Nanobody changes at the surface of a roadblock/LC7 domain protein

Our nanobody covers a surface that includes both ends of the target's chain, with several arginines, a hydrophobic patch where strands meet a helix, and a tail running on from that helix. The target is a roadblock/LC7 domain-containing protein from Acidiferrobacter sp. Every structure and outcome here is computed, and nothing has been measured.

Here is the target: MNARAIAPDVIAAFDEEIRKLHARVAGVIGCVLATTDGRRVSAVVDNEADPQRVSAMVGSIVALGETIGREVMIGRTQFVAVSAVDGMILLQRVPAKRDLLVVGTLARRHTNLGILLHETGIAAEAAARILDDWLGRDLQPA

And here is the starting nanobody: DVQLQESGGGLVQAGGSLRLSCAASGSIEDFVVLGWWRQAPGKEREFVARIRDDGSIKLADSVKGRFTISIDSAENTLALQMNRLKPEDTAVYYCFAMDIWEYWGQGTQVTVSS

Predicted starting complex, target first:
């Protein structure tokens, strides 16, 4: 079977950034770091939602944004915001050298878009540095 | 999930050539690193060759001048052309790919007889 691995220190760094994001957002429901194809890298979800399903949906929303943007020639997705009656979701592209990751923050009402953009952006920048470091390593077989 | 399938291994006499191929269950151009490692009986797995998404290639010293790594975009495969094979090249050859995670194939046996 295929072996899939990522260095434990890299996973721990991603987890720490997601925990920090979660701690900074008032009314947070959850935070996820996912690949653009919807695979979970790190998540903290406070309700009964399945982190794997949330990550898959995050990936799908961003992918659809990329597809629509390509069709109408407006460039790459920067972020997607969903304003709902009782909350807000912000999905932000991780600004690494490779466009592989998305950070998502899900929060209840009383959180505004500006706060979510700021807090999610801090996490996205940190994730970008972690990802660029990881992908730049001279990897050895396990 | 990413799946890697090696092919092209076999038995060859010293001085001969083999071409290994590795197919991925997705676009091979989505990976940051593609490469080949090998493991001889009783030895640790060792690096053979890799190509990065920026096109940079690295080969182990023991295979420089004899092996060539390439990507065939039309076939969606990673290839390793192995020329002037020596008995020391006998090993199981593993395809390797990386995006965020590292992926390994099942391996293909290459045996070089004297």
């Amino acid at each position: 079977m295929n072996a899939r691995a990522i260095a434990p220190d890299v996973i721990a760094a991603f987890d720490e950034e997601i925990r920090k994001l979660h701690a900074r957002v008032a009314g947070v429901i959850g935070c996820v770091l996912a690949t653009t194809d919807g695979r979970r890298v790190s998540a903290v979800v406070d309700n009964e939602a399945d982190p794997q399903r949330v990550s898959a949906m995050v990936g799908s929303i961003v992918a659809l944004g990329e597809t629509i943007g390509r069709e109408v020639m407006i460039g790459r997705t920067q972020f997607v915001a969903v304003s709902a009656v009782d909350g807000m979701i912000l999905l932000q592209r991780v600004p690494a050298k490779r466009d592989l990751l998305v950070v998502g923050t899900l929060a209840r009402r009383h959180t505004n878009l500006g706060i979510l953009l700021h807090e999610t952006g801090i996490a996205a920048e940190a994730a970008a540095r972690i990802l660029d470091d990881w992908l730049g390593r001279d990897l050895q077989p396990a | 999930d990413v799946q890697l399938q090696e092919s092209g291994g076999g038995l060859v006499q010293a001085g001969g050539s083999l071409r290994l191929s590795c197919a991925a269950s997705g676009s091979i151009e989505d990976f940051v690193v593609l490469g080949w490692w090998r493991q001889a009986p009783g030895k640790e797995r060792e690096f053979v060759a890799r190509i990065r998404d920026d096109g940079s290639i690295k080969l182990a010293d023991s295979v420089k001048g004899r092996f060539t790594i390439s990507i065939d975009s039309a076939e969606n495969t990673l290839a390793l052309q192995m020329n002037r094979l020596k008995p020391e090249d006998t090993a199981v050859y593993y395809c390797f790919a990386m995006d965020i995670w590292e992926y390994w194939g099942q391996g293909t046996q290459v045996t070089v007889s004297s």

Residues are numbered sequentially along each chain, without an antibody scheme. In the starting model, the binder's CDR3 loop reaches the target's N-terminal segment and hydrophobic patch, CDR1 and CDR2 approach target R98 and the end of the helix, and framework residues meet the tail. Each mutant is made from the best design so far, the incumbent, and compared with it.

1. D53T, in CDR2, ranks lower than the starting design. The binder's aspartate lies against target R98 and forms a salt bridge with it. Threonine is polar but has no charge to offer the arginine, which may be the cost. The mutant cannot be placed reliably on the target, so its own contacts are unknown.

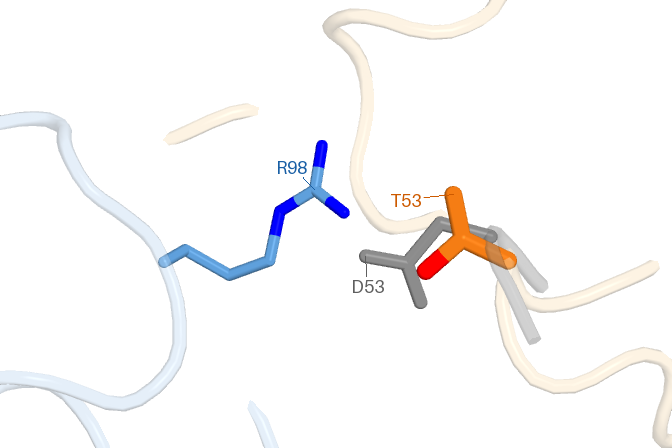
D53T beside target R98, with the old side chain in gray, the new one in orange and the target in blue. Only one of the repeated predictions is pictured each time, with dashes for its possible hydrogen bonds; some don't hold up in repeat predictions, and the text doesn't count them.

2. D53Q also ranks lower. Glutamine is longer than aspartate and could in principle accept a hydrogen bond from target R98, but it too is neutral. With no dependable model of this complex, we can only infer that extra reach does not replace the salt bridge.

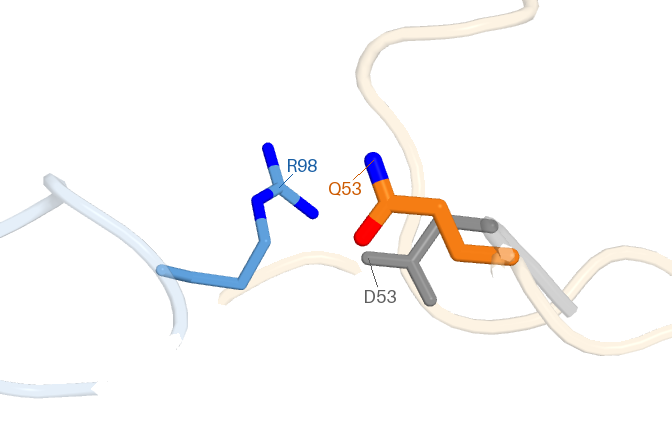
The change D53Q, shown with target R98.

3. With W101Y, in CDR3, the design ranks lower. The binder's tryptophan spans target R4, A5 and I6 near the N-terminus, along with T35, R39 and V41. Tyrosine's position is uncertain, but its single ring probably covers less of this broad site than the fused rings of tryptophan.

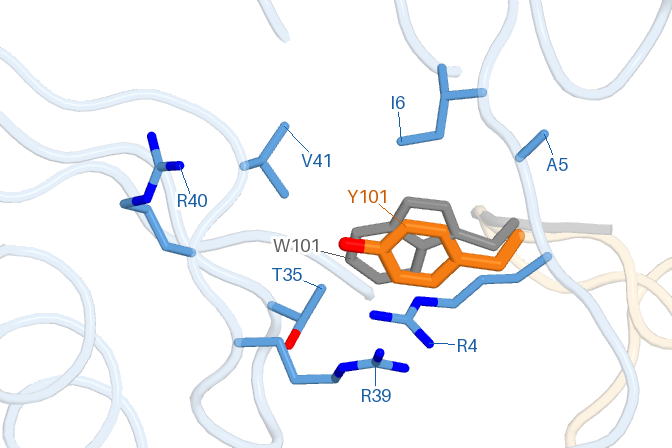
W101Y among target R4, A5, I6, T35, R39, R40 and V41.

4. M98F, also in CDR3, ranks lower. Methionine rests against target W134, L135 and L139, where the helix gives way to the tail. Phenylalanine is hydrophobic too, but its rigid ring may not fit where a flexible chain does. The prediction offers no trustworthy arrangement in which to check that.

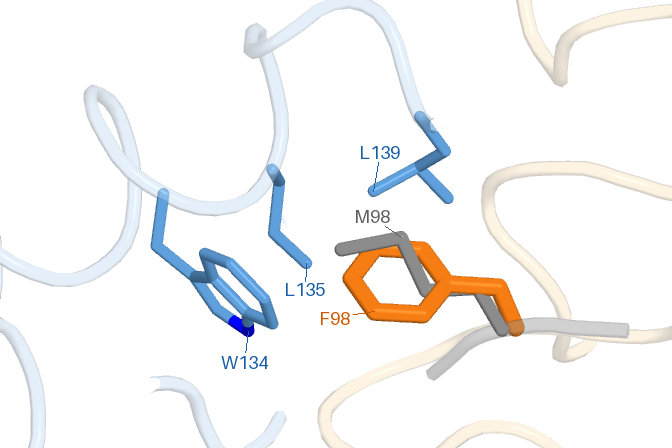
M98F next to target W134, L135 and L139.

5. Back in CDR2, D53G ranks lower, and the starting design remains the incumbent. Glycine removes the side chain that pairs with target R98 and may loosen the loop, and the complex is left poorly defined. Threonine, glutamine and glycine differ widely in shape, so the missing negative charge is the simplest shared explanation.

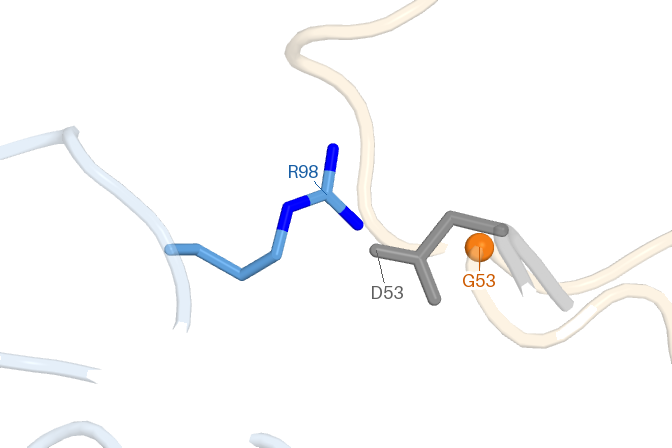
D53G in close-up with target R98.

6. V32P, in CDR1, ranks higher and becomes the incumbent. Proline touches target R98 and L135, just as valine does. The gains appear in CDR2, where binder R50 forms a salt bridge with target D138, and binder R52 meets target G136 and hydrogen bonds to its backbone. Proline restricts the backbone and might help position the neighboring loop, though its own contacts don't explain the result.

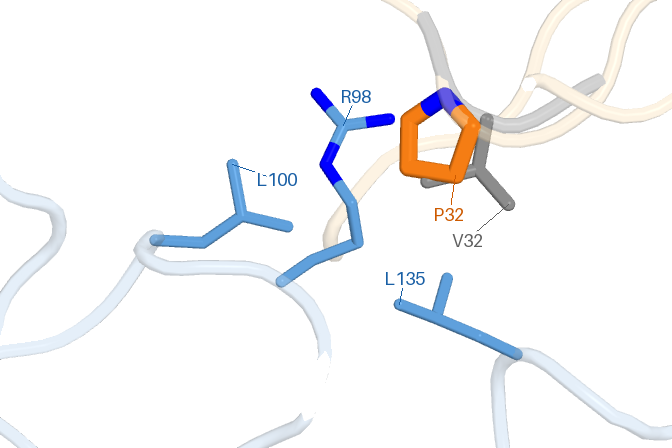
V32P with target R98, L100 and L135.

7. D99R, in CDR3, ranks lower than this new incumbent. The aspartate forms a salt bridge with target R39, and the change puts a positive side chain where that arginine had a negative partner. Repulsion is a reasonable guess, although the mutant's placement is too uncertain to show it.

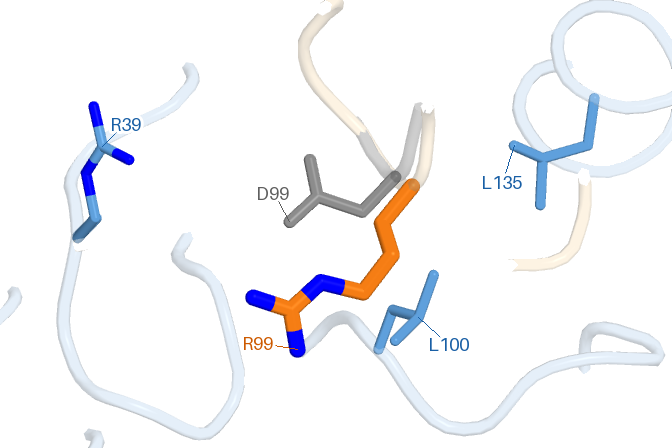
D99R near target R39, L100 and L135.

8. M98K ranks higher, and we carry it forward with V32P. Lysine keeps methionine's contacts with target W134 and L135 and adds a hydrogen bond to the backbone of W134. Elsewhere, binder Q106 comes to touch target M1. Lysine plausibly suits the C-terminal end of a helix: its flexible carbon chain lies along hydrophobic residues while its charged tip reaches an exposed carbonyl.

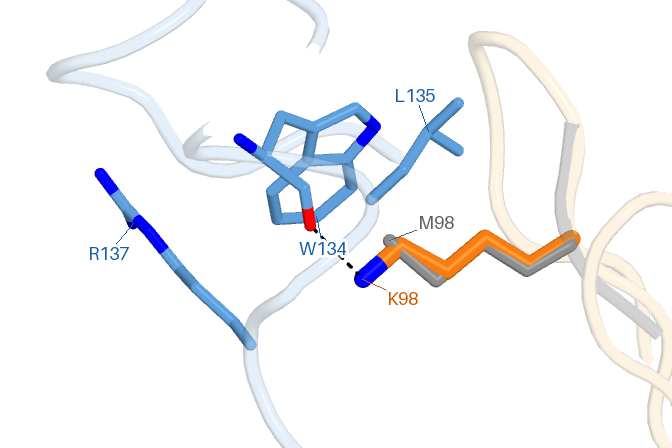
M98K alongside target W134, L135 and R137.

9. I100V, in CDR3, ranks higher and joins the incumbent. Valine, one carbon smaller, still touches target V41, L100 and L101 and keeps the hydrogen bond from its backbone to target W134. It no longer reaches target L131, and binder F47 loses contact with target L139. Those losses don't explain an improvement, but perhaps the smaller side chain sits more easily in the hydrophobic patch.

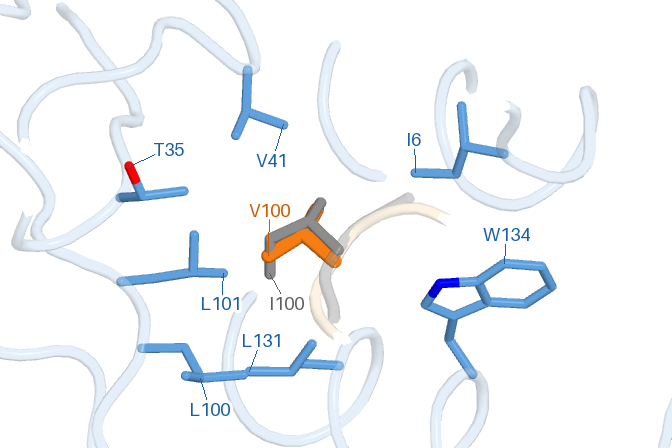
I100V amid target V41, L100, L101, L131 and W134.

10. K98F ranks far lower. Phenylalanine cannot make lysine's side-chain hydrogen bond to the backbone of target W134, and no reliable complex emerges. The ring has now lost to both methionine and lysine, which suggests that the space beside target W134 and L135 favors a slender, flexible chain.

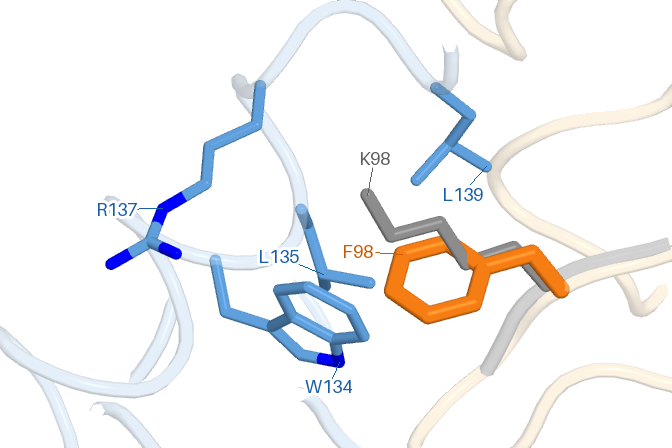
K98F with target W134, L135, R137 and L139.

11. The V100H mutant likewise ranks far lower. Valine sits among the nonpolar side chains of target V41, L100 and L101. We cannot say where histidine ends up, but a larger, polar ring would probably be hard to accommodate there and short of hydrogen bond partners.

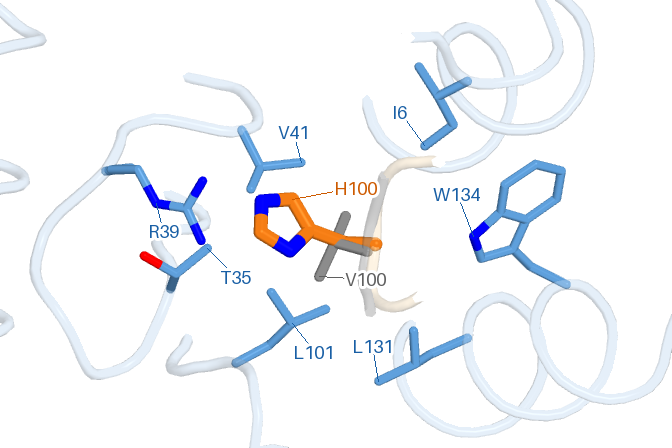
V100H among target I6, T35, R39, V41, L101, L131 and W134.

12. K58R, in CDR2, leaves the ranking about level, so lysine stays. Both side chains form a salt bridge with target D138, and arginine also lies closely against that residue. The added contact brings no clear benefit, and either positive side chain seems to serve.

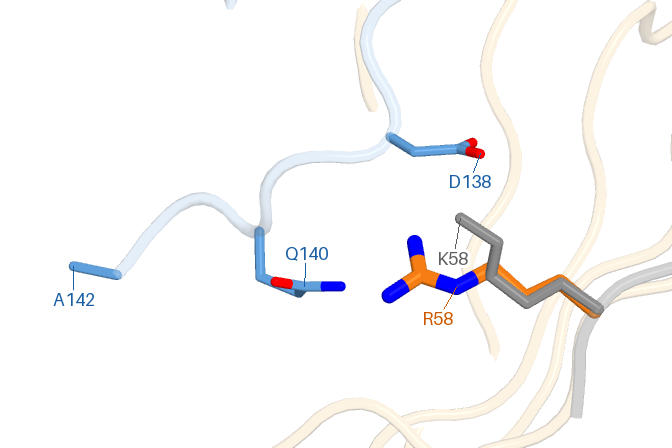
K58R beside target D138, Q140 and A142.

13. P32V, which undoes an earlier change, ranks about the same, and the incumbent keeps proline. Either residue contacts target R98 and L135, while binder V100 loses touch with target V41 in the mutant. Notice that proline's earlier advantage is no longer evident with binder K98 and V100 in place. The value of a change apparently depends on the rest of the design.

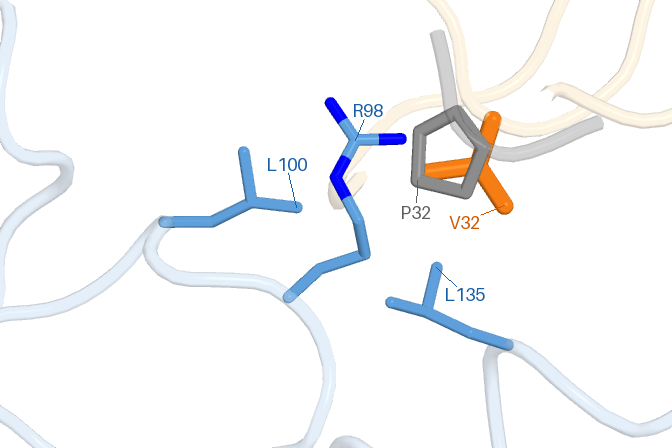
P32V shown with target R98, L100 and L135.

14. With W101D, the design ranks far lower. Aspartate touches target R4 and forms salt bridges with R4 and R39, and new backbone hydrogen bonds link binder D99 to target W134 and binder W104 to target A3. But tryptophan's coverage of target A5, I6, T35, R40 and V41 is gone. Together with the tyrosine result, this suggests that the site needs a broad ring system more than a matching charge.

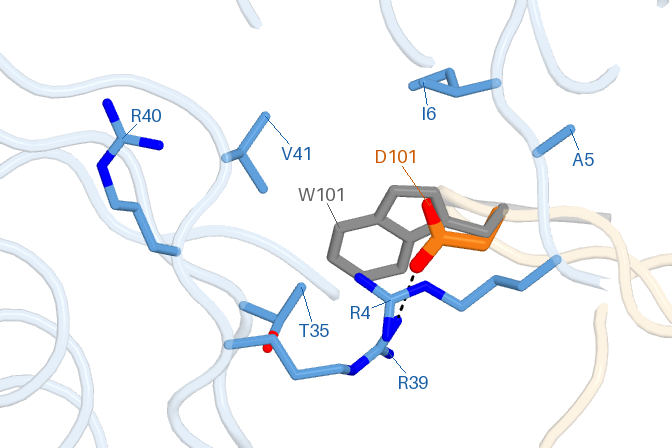
W101D with target R4, A5, I6, T35, R39, R40 and V41.

15. F96L, at the base of CDR3, ranks roughly even with the incumbent and is not kept. Leucine meets target L139 as phenylalanine does. Binder V33 and K98 also reach that leucine and binder Q3 hydrogen bonds to target N2, while binder V100 loses target L100. Hydrophobic contact seems sufficient here, with or without a ring.

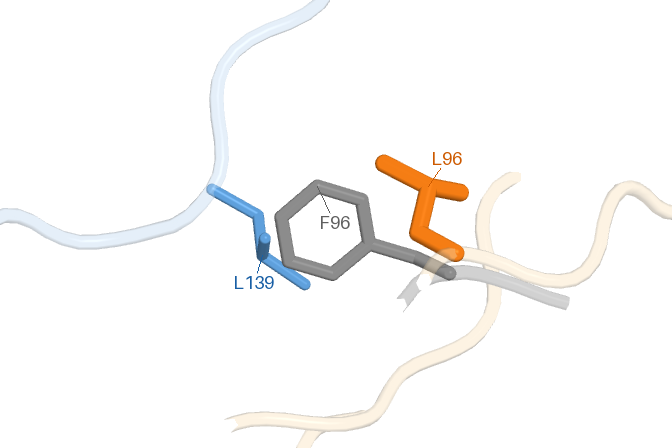
F96L next to target L139.

16. V100M ranks far lower. Methionine keeps target V41 and L101 and the backbone hydrogen bond to W134, gives up target L100, and extends to target F14, T35 and L131. Binder D99 also gains a backbone hydrogen bond to target W134. The wider contacts don't account for the drop. Since isoleucine, histidine and methionine all trail valine, we can infer that this patch prefers a compact side chain.

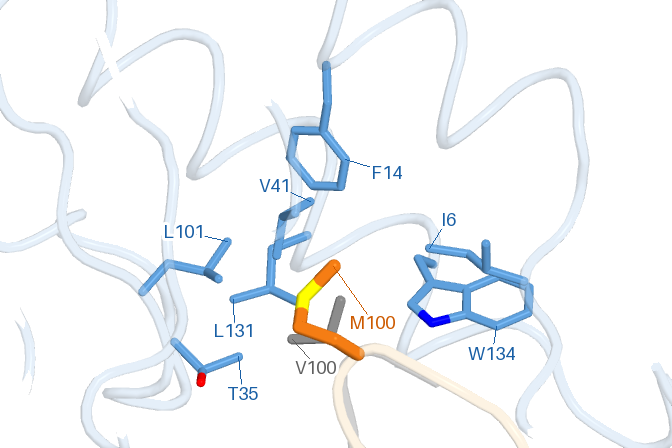
V100M amid target F14, T35, V41, L101, L131 and W134.

17. R52F, in CDR2, ranks lower. Arginine hydrogen bonds to the backbone of target L135 and G136 and forms a salt bridge with D138, whereas phenylalanine simply leans against target D138 and L139. Binder V33, R50 and K98 gain contacts with D138, but binder K58 loses its salt bridge there, and binder W37 and F96 lose L139. The arginine's polar bonds probably help hold the tail where the other residues can meet it.

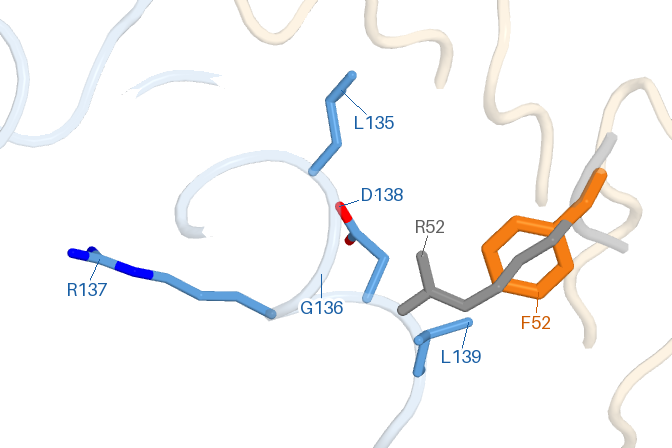
R52F along target L135, G136, R137, D138 and L139.

18. E102V, in CDR3, ranks higher and becomes the incumbent. Valine keeps glutamate's backbone-to-backbone hydrogen bond with target A5 and its contacts with target W134 and L139, while binder V100 loses target L100. No new contact explains the gain. A likely reason is that a nonpolar side chain is easier to bury against tryptophan and leucine than a charged one.

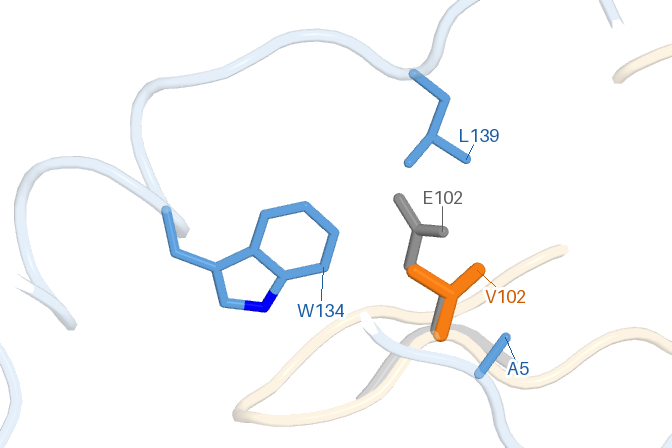
E102V with target A5, W134 and L139.

The best design overall is V32P/M98K/I100V/E102V, which ranks far higher than the start and has a confidently predicted interface.

Its sequence is: DVQLQESGGGLVQAGGSLRLSCAASGSIEDFPVLGWWRQAPGKEREFVARIRDDGSIKLADSVKGRFTISIDSAENTLALQMNRLKPEDTAVYYCFAKDVWVYWGQGTQVTVSS

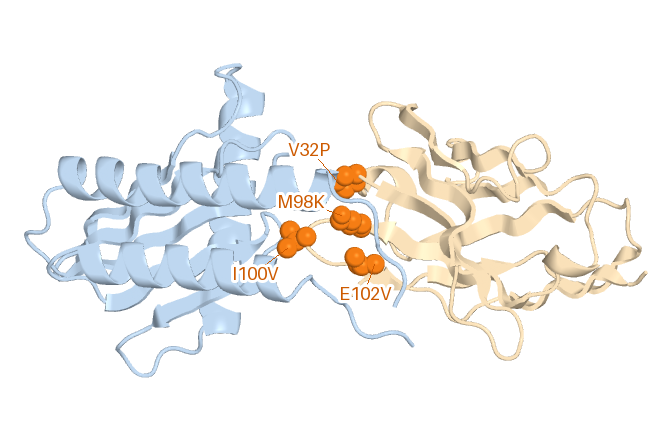
The whole final complex, with the target pale blue, the binder pale orange and the side chains of V32P/M98K/I100V/E102V as orange spheres.

So what does this target want from a binder? In CDR3, the predictions favor a flexible lysine at 98 to reach the backbone at the end of the target's helix, a compact valine at 100 against target V41 and L101, a broad tryptophan at 101 spanning the N-terminal segment and its neighbors, and a nonpolar valine at 102 beside target W134 and L139.

Around that core they favor matched charges: binder D53 with target R98, binder D99 with target R39, and binder R52 with target D138 and the nearby backbone. There is more freedom at binder position 58 for lysine or arginine, at 96 for phenylalanine or leucine, and, once K98 and V100 are present, at 32 for proline or valine.

The binder changes that the predictions disfavor are phenylalanine at 52 or 98, a neutral residue at 53, a reversed charge at 99, a larger side chain at 100 and a smaller one at 101, even when the replacement brings new contacts or salt bridges.